Designing a minibinder against a Niastella Knr4/Smi1-like protein

How can a small protein cover a greasy patch while accommodating the charged groups around it? That is the problem posed by this site on a Knr4/Smi1-like domain-containing protein from Niastella, where nonpolar side chains on helices and loops lie beside arginines and glutamates. All the structures and binding outcomes here are computer predictions, and none is a measurement.

Target sequence: MNFLNESYLKFQFIYPPEYIRIVELGLVNIQPWEILVDDRVKLRYEGLKSRYPERKLIPFAQRRDCDDVACWDLNNEGKLIIIHDYASVGYELVKEYNTFWDWFRDAIDDMVNFINDDIE

Starting binder, 64 residues: EEDFIDALVAALASGRARIESFEYDPDDGLFYLYVRYDDGSRDVEEFDERDIELFIRLLERAFQ

Computed backbone of the complex, before any changes:
Amino acid sequence: MNFLNESYLKFQFIYPPEYIRIVELGLVNIQPWEILVDDRVKLRYEGLKSRYPERKLIPFAQRRDCDDVACWDLNNEGKLIIIHDYASVGYELVKEYNTFWDWFRDAIDDMVNFINDDIE
Amino acid sequence: EEDFIDALVAALASGRARIESFEYDPDDGLFYLYVRYDDGSRDVEEFDERDIELFIRLLERAFQ
């Protein structure tokens, strides 16, 4: 399991320690959210860079059911934001969070809602 | 009691335990946390919403 590193990025980035710990302890799939590592994080990183050239984003999770991506915004002190990928430039920002744990709480709520929506 | 949540977080923070899966059951409204310990034993914990909130707060504190 590989994160984005300085060799690939061509600049220094340090993942928040709490994110690394959550991934290491196995909290990696909170459907519909999934953690981005290996080739998938590289693919999403490059896509976001191409589609939103004025942003500098490190993606770390994405939804399986839509184009929402959780990222650290390096142009805004690493603030955690949700980007609706493939939106027209200027319309991609969905939400901002003050802490990783605030996002994590919402990800759990999304899991409850996702499962309830699957029931007919 | 919430004492088992403290013990679980301590085990996770120390590396004595890992989470294998985390599920929500809409029939009873509970979360199920499937845990594997470093001795190979497995356990399942049932969390309501209050338990989840406490679990998150304890993780946040442990991972500062």
């Amino acid at each position: 399991m590989n994160f984005l590193n300085e060799s690939y990025l061509k600049f220094q980035f340090i993942y928040p320690p709490e994110y690394i710990r959550i991934v290491e302890l196995g909290l990696v799939n909170i459907q519909p959210w999934e953690i981005l590592v290996d080739d998938r994080v590289k693919l999403r990183y490059e896509g976001l860079k191409s589609r939103y050239p004025e942003r500098k984003l490190i993606p770390f999770a994405q939804r399986r059911d839509c184009d929402d991506v959780a990222c650290w915004d390096l142009n805004n002190e690493g603030k955690l934001i949700i980007i609706h990928d493939y939106a027209s430039v200027g319309y991609e920002l969905v939400k901002e969070y003050n802490t990783f744990w605030d996002w994590f709480r919402d990800a759990i709520d999304d899991m409850v809602n996702f499962i309830n929506d699957d029931i007919e | 009691e919430e004492d088992f949540i403290d013990a679980l977080v301590a085990a996770l923070a120390s590396g004595r335990a890992r989470i294998e899966s985390f599920e929500y059951d809409p029939d009873d409204g509970l979360f199920y946390l499937y845990v594997r310990y470093d001795d190979g034993s497995r356990d399942v914990e049932e969390f309501d919403e209050r338990d989840i909130e406490l679990f998150i707060r304890l993780l946040e504190r442990a991972f500062q």

Each step mutates the current lead, the best design so far, and is compared with it. The starting binder is the first lead.

Should we worry that R57L with L59F might wreck predicted binding? Yes, it worsens sharply. In the lead, Leu59 on the binder's second helix rests against target Trp101, and Arg57 grazes target Arg105. The variant has no reliable bound structure, so its contacts cannot be compared. A phenylalanine may crowd Trp101, but either mutation could be responsible.

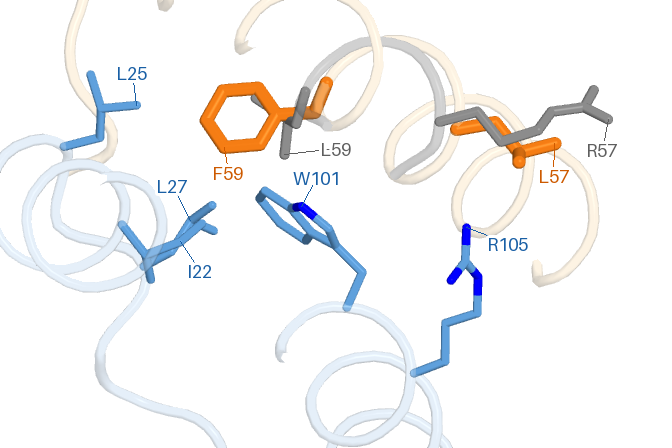
L59F and R57L near target Trp101 and Arg105, with old side chains gray, new ones orange and target residues blue. Each close-up shows one of several predicted models, with close polar atoms joined by dashes; a bond that most other predictions lack is treated as absent in the text.

Up, down or flat: predicted binding after A13I, P26R and F31I? Far down. Phe31, on the binder's second strand, covers target Ile108, Met111 and Val112, whereas isoleucine only brushes Ile108. Arg26 keeps target Ile115 but loses Ile119. The binder shifts, and its backbone hydrogen bonds from position 13 to target Arg21 and from Ile19 to target Leu25 disappear.

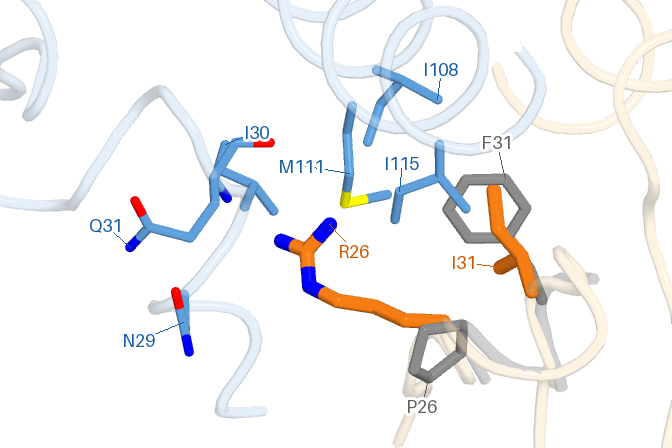
P26R and F31I near target Ile108, Met111 and Ile115, with the old binder laid onto the new pose.

Does D27R make the binder less effective in the model? No, more effective, and this variant becomes the lead. Neither side chain at this loop position touches the target steadily, so contacts do not explain the gain. Both proteins are acidic overall, and replacing a negative charge with a positive one may ease their repulsion.

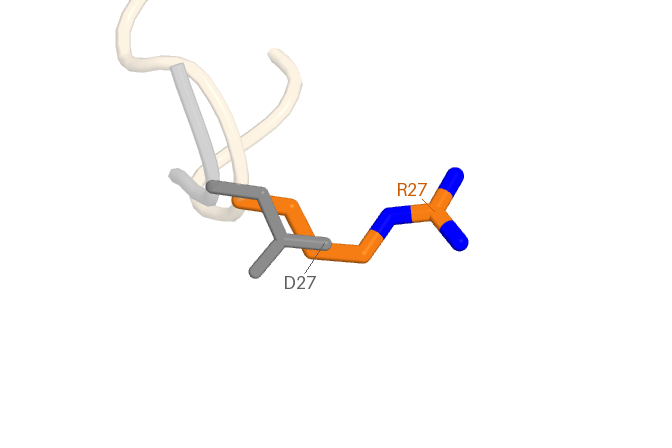
D27R, with no target residue close enough to be drawn.

Do L12M, I19V and F47M improve predicted binding, or are they a liability? They improve it and are all carried forward. Met12, on the first helix, meets target Leu25 as leucine did. Val19, on the first strand, keeps the backbone hydrogen bond to Leu25 and nestles against it as well as target Gly26 and Leu27. Binder Phe55 now reaches Leu27, while position 47 stays off the interface. The fit to this loop may be snugger, though no single mutation can be credited.

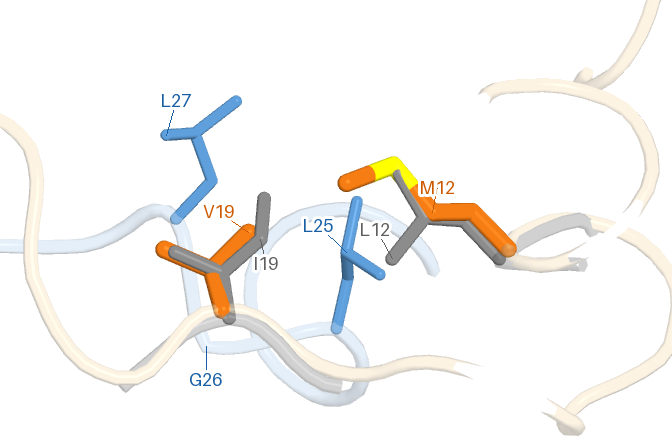
I19V and L12M beside target Leu25, Gly26 and Leu27.

Is the variant with D6A, F22L and I56T predicted to be a poorer binder than the current lead? No, about equivalent, so the lead stays. Position 6 makes no steady contact. The smaller Leu22, on the first strand, and Thr56, on the second helix, both lose target Ile108 but keep their other neighbors. Binder Glu53 also loses its salt bridge to target Arg105, at no evident net cost.

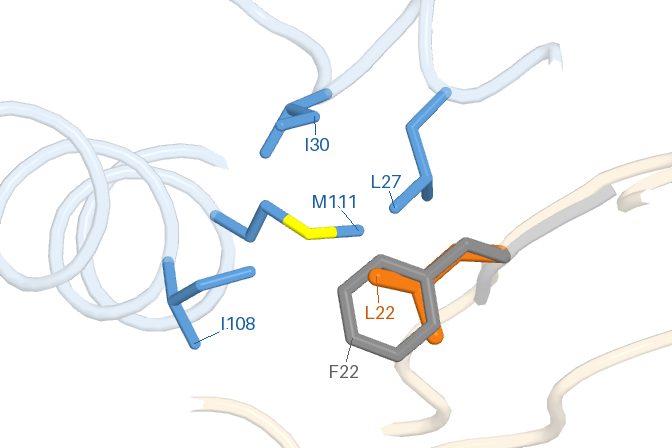
F22L among target Leu27, Ile30, Ile108 and Met111.

Should F31I with F63M and Q64T count as a predicted gain of binding? No, it is a large loss. Ile31 retains only target Met111. Near the end of the second helix, Phe63 lies among target Arg21, Ile22, Leu25 and Trp101, and methionine gives up Ile22 and Leu25. Position 64 has no steady partner either way. Removing the two broad rings probably leaves nonpolar surface poorly covered.

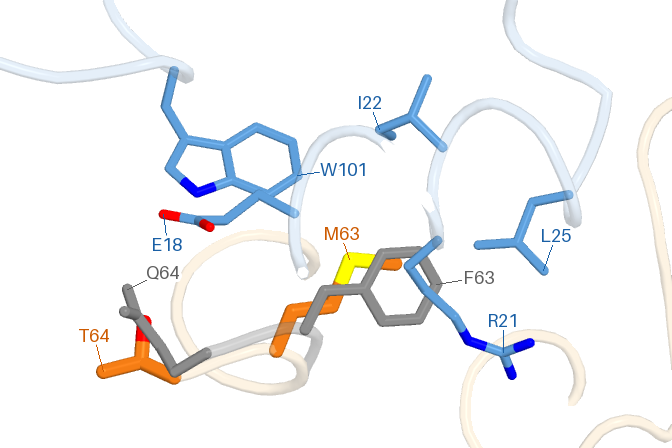
F63M and Q64T near target Arg21, Ile22, Leu25 and Trp101.

Is there reason to fear that I52M with F63L harms predicted binding? Yes, it weakens. Ile52, on the second helix, sits against target Ile108, which methionine hardly reaches. Leu63 keeps target Arg21, Leu25 and Trp101 but, like Met63, misses Ile22. That suggests a ring fills this pocket better, although Met52 may share the blame.

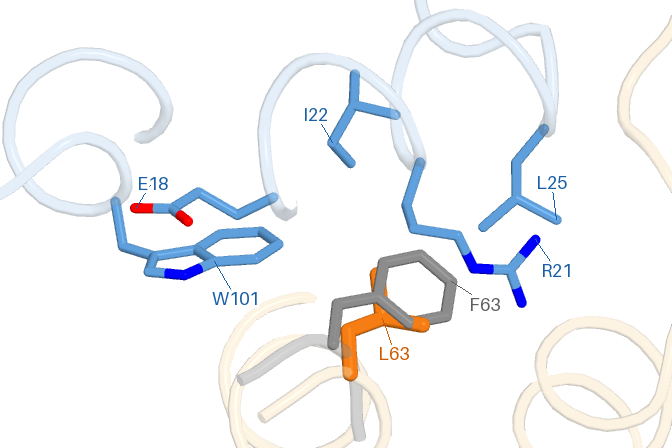
F63L among target Arg21, Ile22, Leu25 and Trp101.

Does predicted binding go up, go down or stay flat after D51E? It goes far down. This second-helix residue keeps its charge and has no steady target contact in either form. Elsewhere, binder Val19 loses its side-chain contact with target Leu25 and binder Phe22 loses target Leu27, but the contacts give no clear reason for so large a drop.

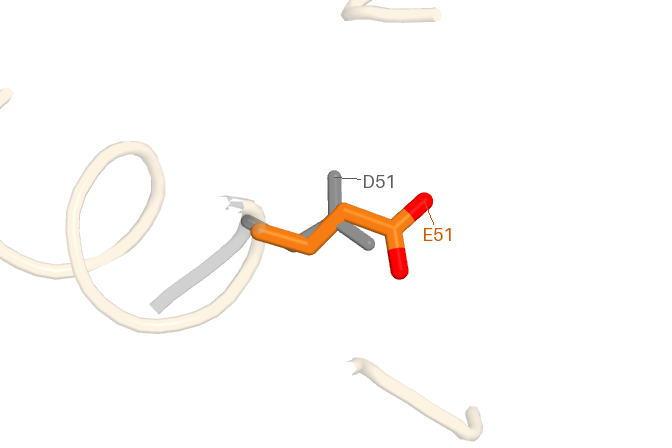
D51E, with no target residue near enough to be shown.

Do P26M, L33W and E60M render the binder less effective, as modelled? Yes, much less. In the binder's loop, Met26 keeps target Ile119 but loses Ile115. Trp33, on the second strand, presses on target Leu27, which leucine only skimmed. Met60, on the second helix, keeps target Trp101 but cannot form glutamate's salt bridge to Arg105. Binder Val19 and Phe22 also lose some packing, perhaps displaced by the bulky tryptophan.

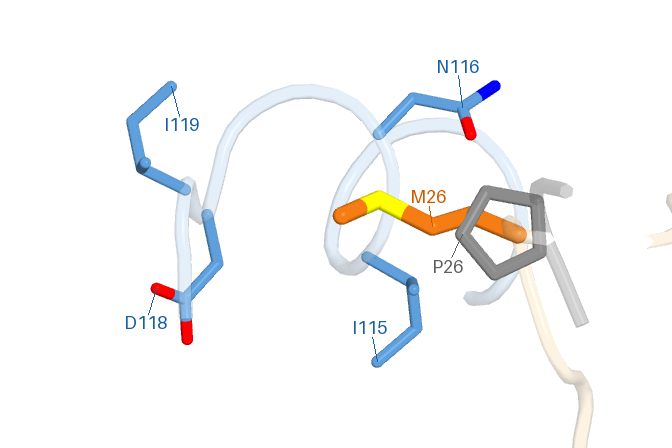
P26M near target Ile115 and Ile119.

Is the pair F22L and I56T a predicted improvement or a liability? Neither, it is about neutral and is not kept. Both positions again lose target Ile108, with Leu22 still on target Leu27 and Met111, and Thr56 on Phe104. The pair seems tolerated without D6A, perhaps because binder Phe31 and Ile52 still cover Ile108.

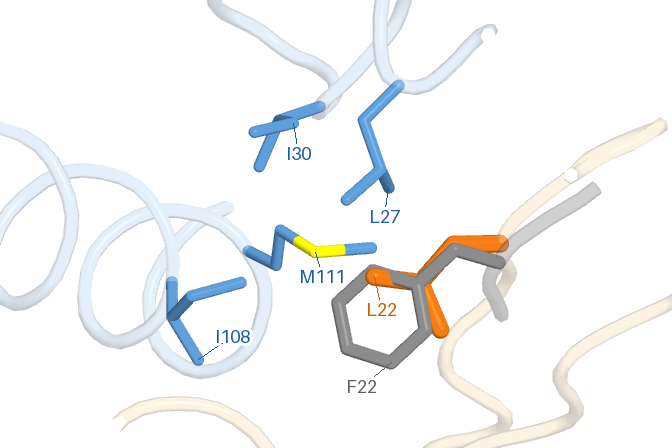
F22L beside target Leu27, Ile108 and Met111.

Is the variant with P26W and F55W expected to bind more poorly than the current lead? No, it is predicted to bind better and becomes the lead. Trp26 meets target Ile115 and Ile119, as proline did, and Trp55, on the second helix, stays on target Leu27. Binder Tyr24 adds target Met111. The larger rings may bury more of the same nonpolar surface, though their separate contributions are unknown.

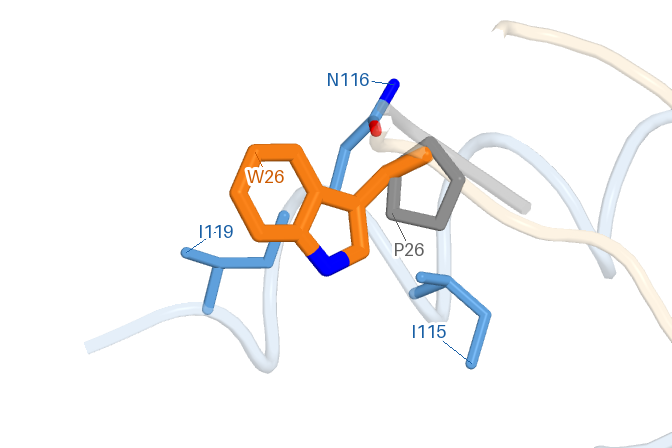
P26W beside target Ile115, Asn116 and Ile119.

Do Y24I, F31L and E53D make a gain-of-binding variant in the model? No, they bring a large loss. On the first strand, Tyr24 spans target Met111, Val112 and Ile115, while Ile24 meets Ile30, Ile108 and Met111 as the binder shifts. Leu31 makes only glancing contact, and the backbone hydrogen bonds from binder Ala13 and Val19 break. Asp53 preserves the salt bridge to target Arg105, so the lost rings are the likelier cause.

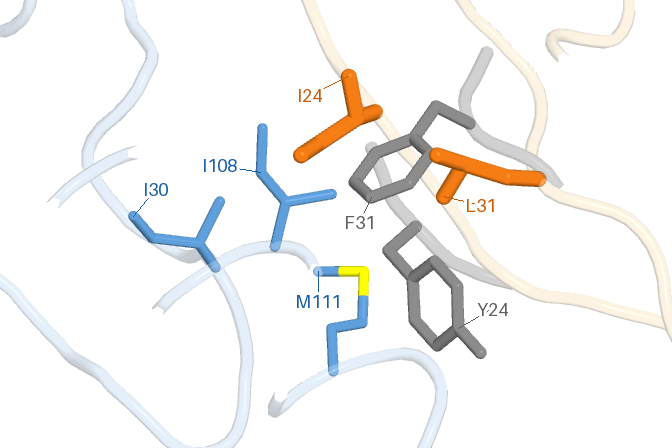
Y24I and F31L near target Ile30, Ile108 and Met111, with the old binder overlaid on the new pose.

Should we worry about predicted binding after R18L with F63Y? No, it seems about unchanged, and the lead stays. On the first strand, Leu18 settles against target Leu25, which arginine only grazed. Tyr63 keeps target Arg21, Ile22 and Trp101, trading Leu25 for Glu18. Tyrosine may preserve enough of the ring's fit, or Leu18 may offset a loss.

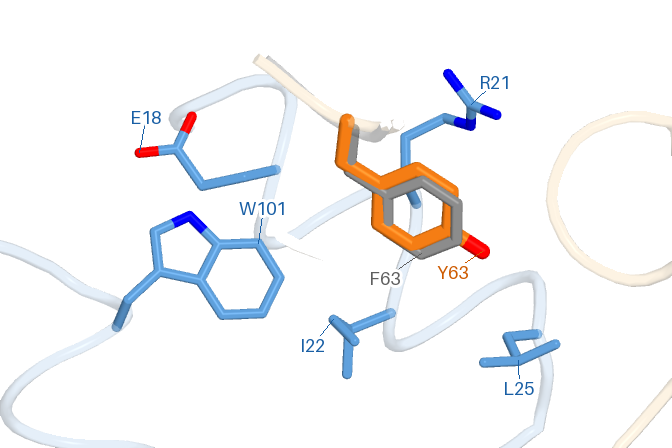
F63Y among target Glu18, Arg21, Ile22, Leu25 and Trp101.

Up, down or flat: modelled binding after F22Y? Sharply down. Binder Phe22 sits among target Leu27, Ile30, Ile108 and Met111, and with tyrosine no dependable complex emerges. The added hydroxyl probably finds neither room nor a hydrogen-bond partner in this greasy pocket, which would also fit the tolerance of the smaller, nonpolar leucine.

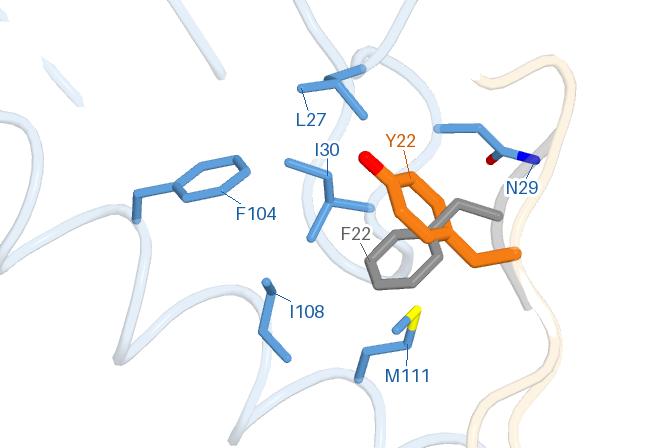
F22Y near target Leu27, Ile30, Phe104, Ile108 and Met111.

Do R18H and E53A make the binder less effective by prediction? No, about equally effective, and neither is kept. His18 gains a firmer contact with target Leu25, while Ala53 gives up the salt bridge to target Arg105. That bridge again looks dispensable, perhaps because water competes well for surface charges.

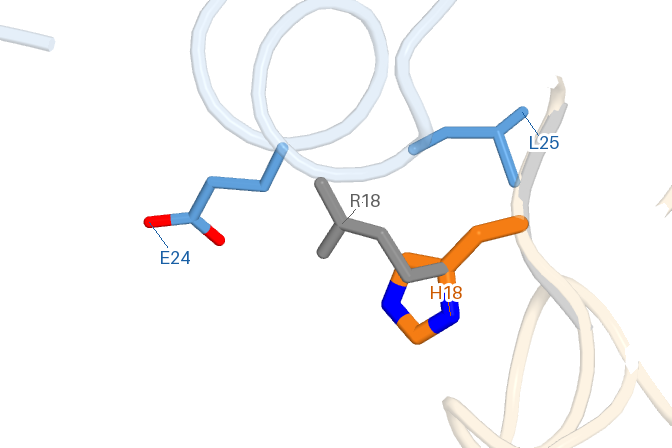
R18H beside target Glu24 and Leu25.

Does A13L with E60I improve predicted binding, or is it a liability? It is a serious liability. Ala13, on the first helix, hydrogen-bonds through its backbone to target Arg21, which Leu13 scarcely touches. Ile60 rests on target Trp101 as glutamate did. The larger residue at 13 may disturb the helix's seating, but Ile60 cannot be cleared.

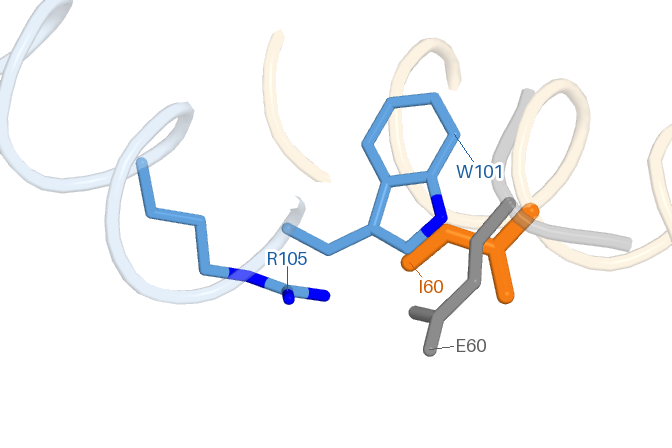
E60I beside target Trp101 and Arg105.

Is the variant with E23A, R57T and E60R a poorer predicted binder than the current lead? No, a roughly equivalent one, so the lead holds. Position 23, on the first strand, still skims target Met111, and Thr57 drops a faint contact with target Arg105. Arg60 lies on target Trp101 despite the reversed charge, suggesting that an acid is not required there.

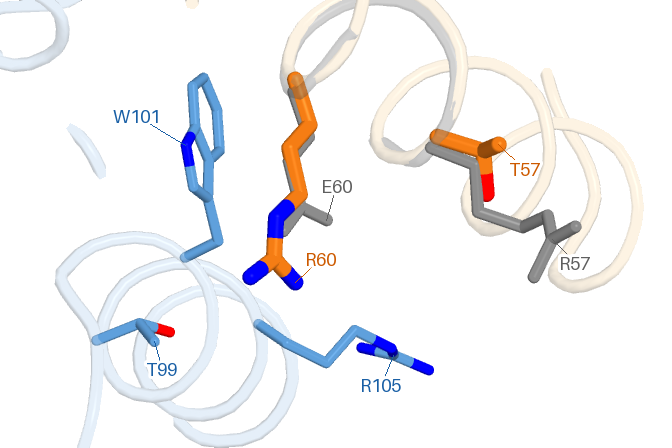
E60R and R57T near target Thr99, Trp101 and Arg105.

Should V19T with W26V and I56Q be considered a predicted gain of binding? No, it loses binding. Thr19 keeps its backbone bond to target Leu25 and adds a side-chain hydrogen bond, but no longer packs against that residue. Val26 loses target Ile115 and Ile119. Gln56 keeps isoleucine's neighbors while placing a polar amide beside target Phe104 and Ile108. The extra hydrogen bond apparently cannot repay the lost nonpolar cover.

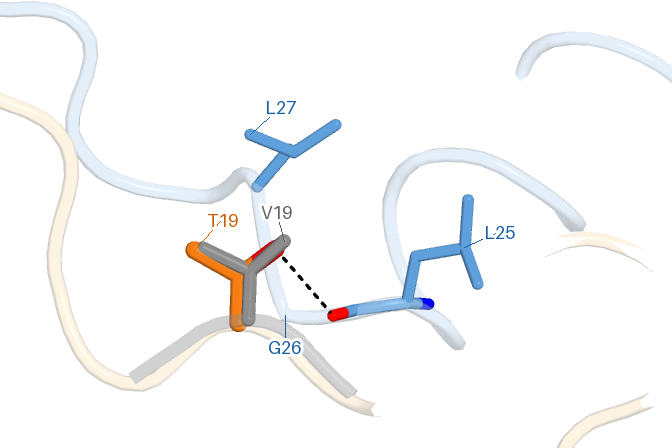
V19T beside target Leu25, Gly26 and Leu27.

Is there cause to worry that A13L, Y24N and F63Y might wreck predicted binding? Yes, it falls steeply. Leu13 keeps its backbone bond to target Arg21 this time. Tyr63 also hydrogen-bonds to Arg21 but loses target Ile22 and Leu25. Asn24 retains only target Ile115, and binder Phe22 and Phe31 both leave target Ile108. Since F63Y was tolerated alongside R18L, suspicion falls mainly on the other two mutations.

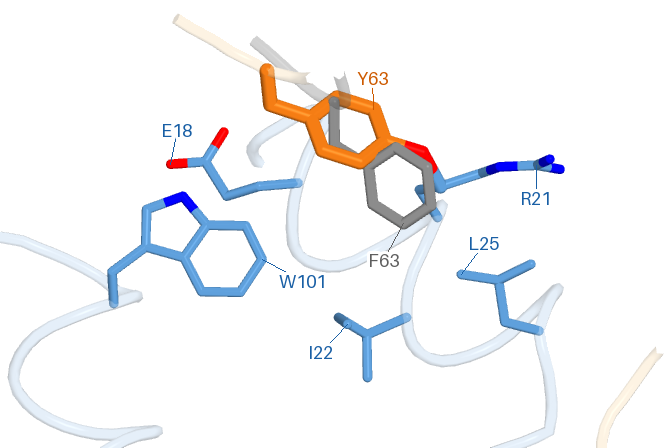
F63Y near target Glu18, Arg21, Ile22, Leu25 and Trp101.

The best design overall carries L12M, I19V, P26W, D27R, F47M and F55W. It has a confidently modelled interface and is predicted to bind far better than the starting binder.

Final sequence: EEDFIDALVAAMASGRARVESFEYDWRDGLFYLYVRYDDGSRDVEEMDERDIELWIRLLERAFQ

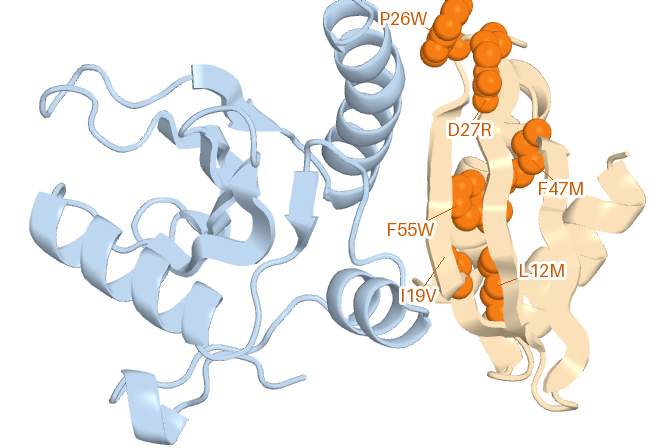
The whole final complex, with the target pale blue, the binder pale orange and side chains that differ from the start as orange spheres.

The predictions favor broad nonpolar cover of this target. On the binder, that means Tyr24 and Phe31 over the target helix bearing Ile108, Met111 and Val112, and an aromatic ring at 63 between target Ile22 and Trp101. Binder position 22 suits phenylalanine or leucine, without a hydroxyl. Tryptophans at 26 and 55, tested together, suit target Ile115, Ile119 and Leu27. Binder Met12 and Val19 fit the target's Leu25 region, with backbone hydrogen bonds from Val19 and Ala13 holding this edge, while Ile52, Ile56 and Leu59 line target Ile108, Phe104 and Trp101. Arginine is favored over aspartate at binder position 27, and salt bridges to target Arg105 appear optional.

The predictions disfavor F22Y and D51E individually. They also argue against removing the rings at binder positions 24, 31 and 63, enlarging Ala13, and introducing Phe59 or Trp33, although those changes were tried only in combination with others.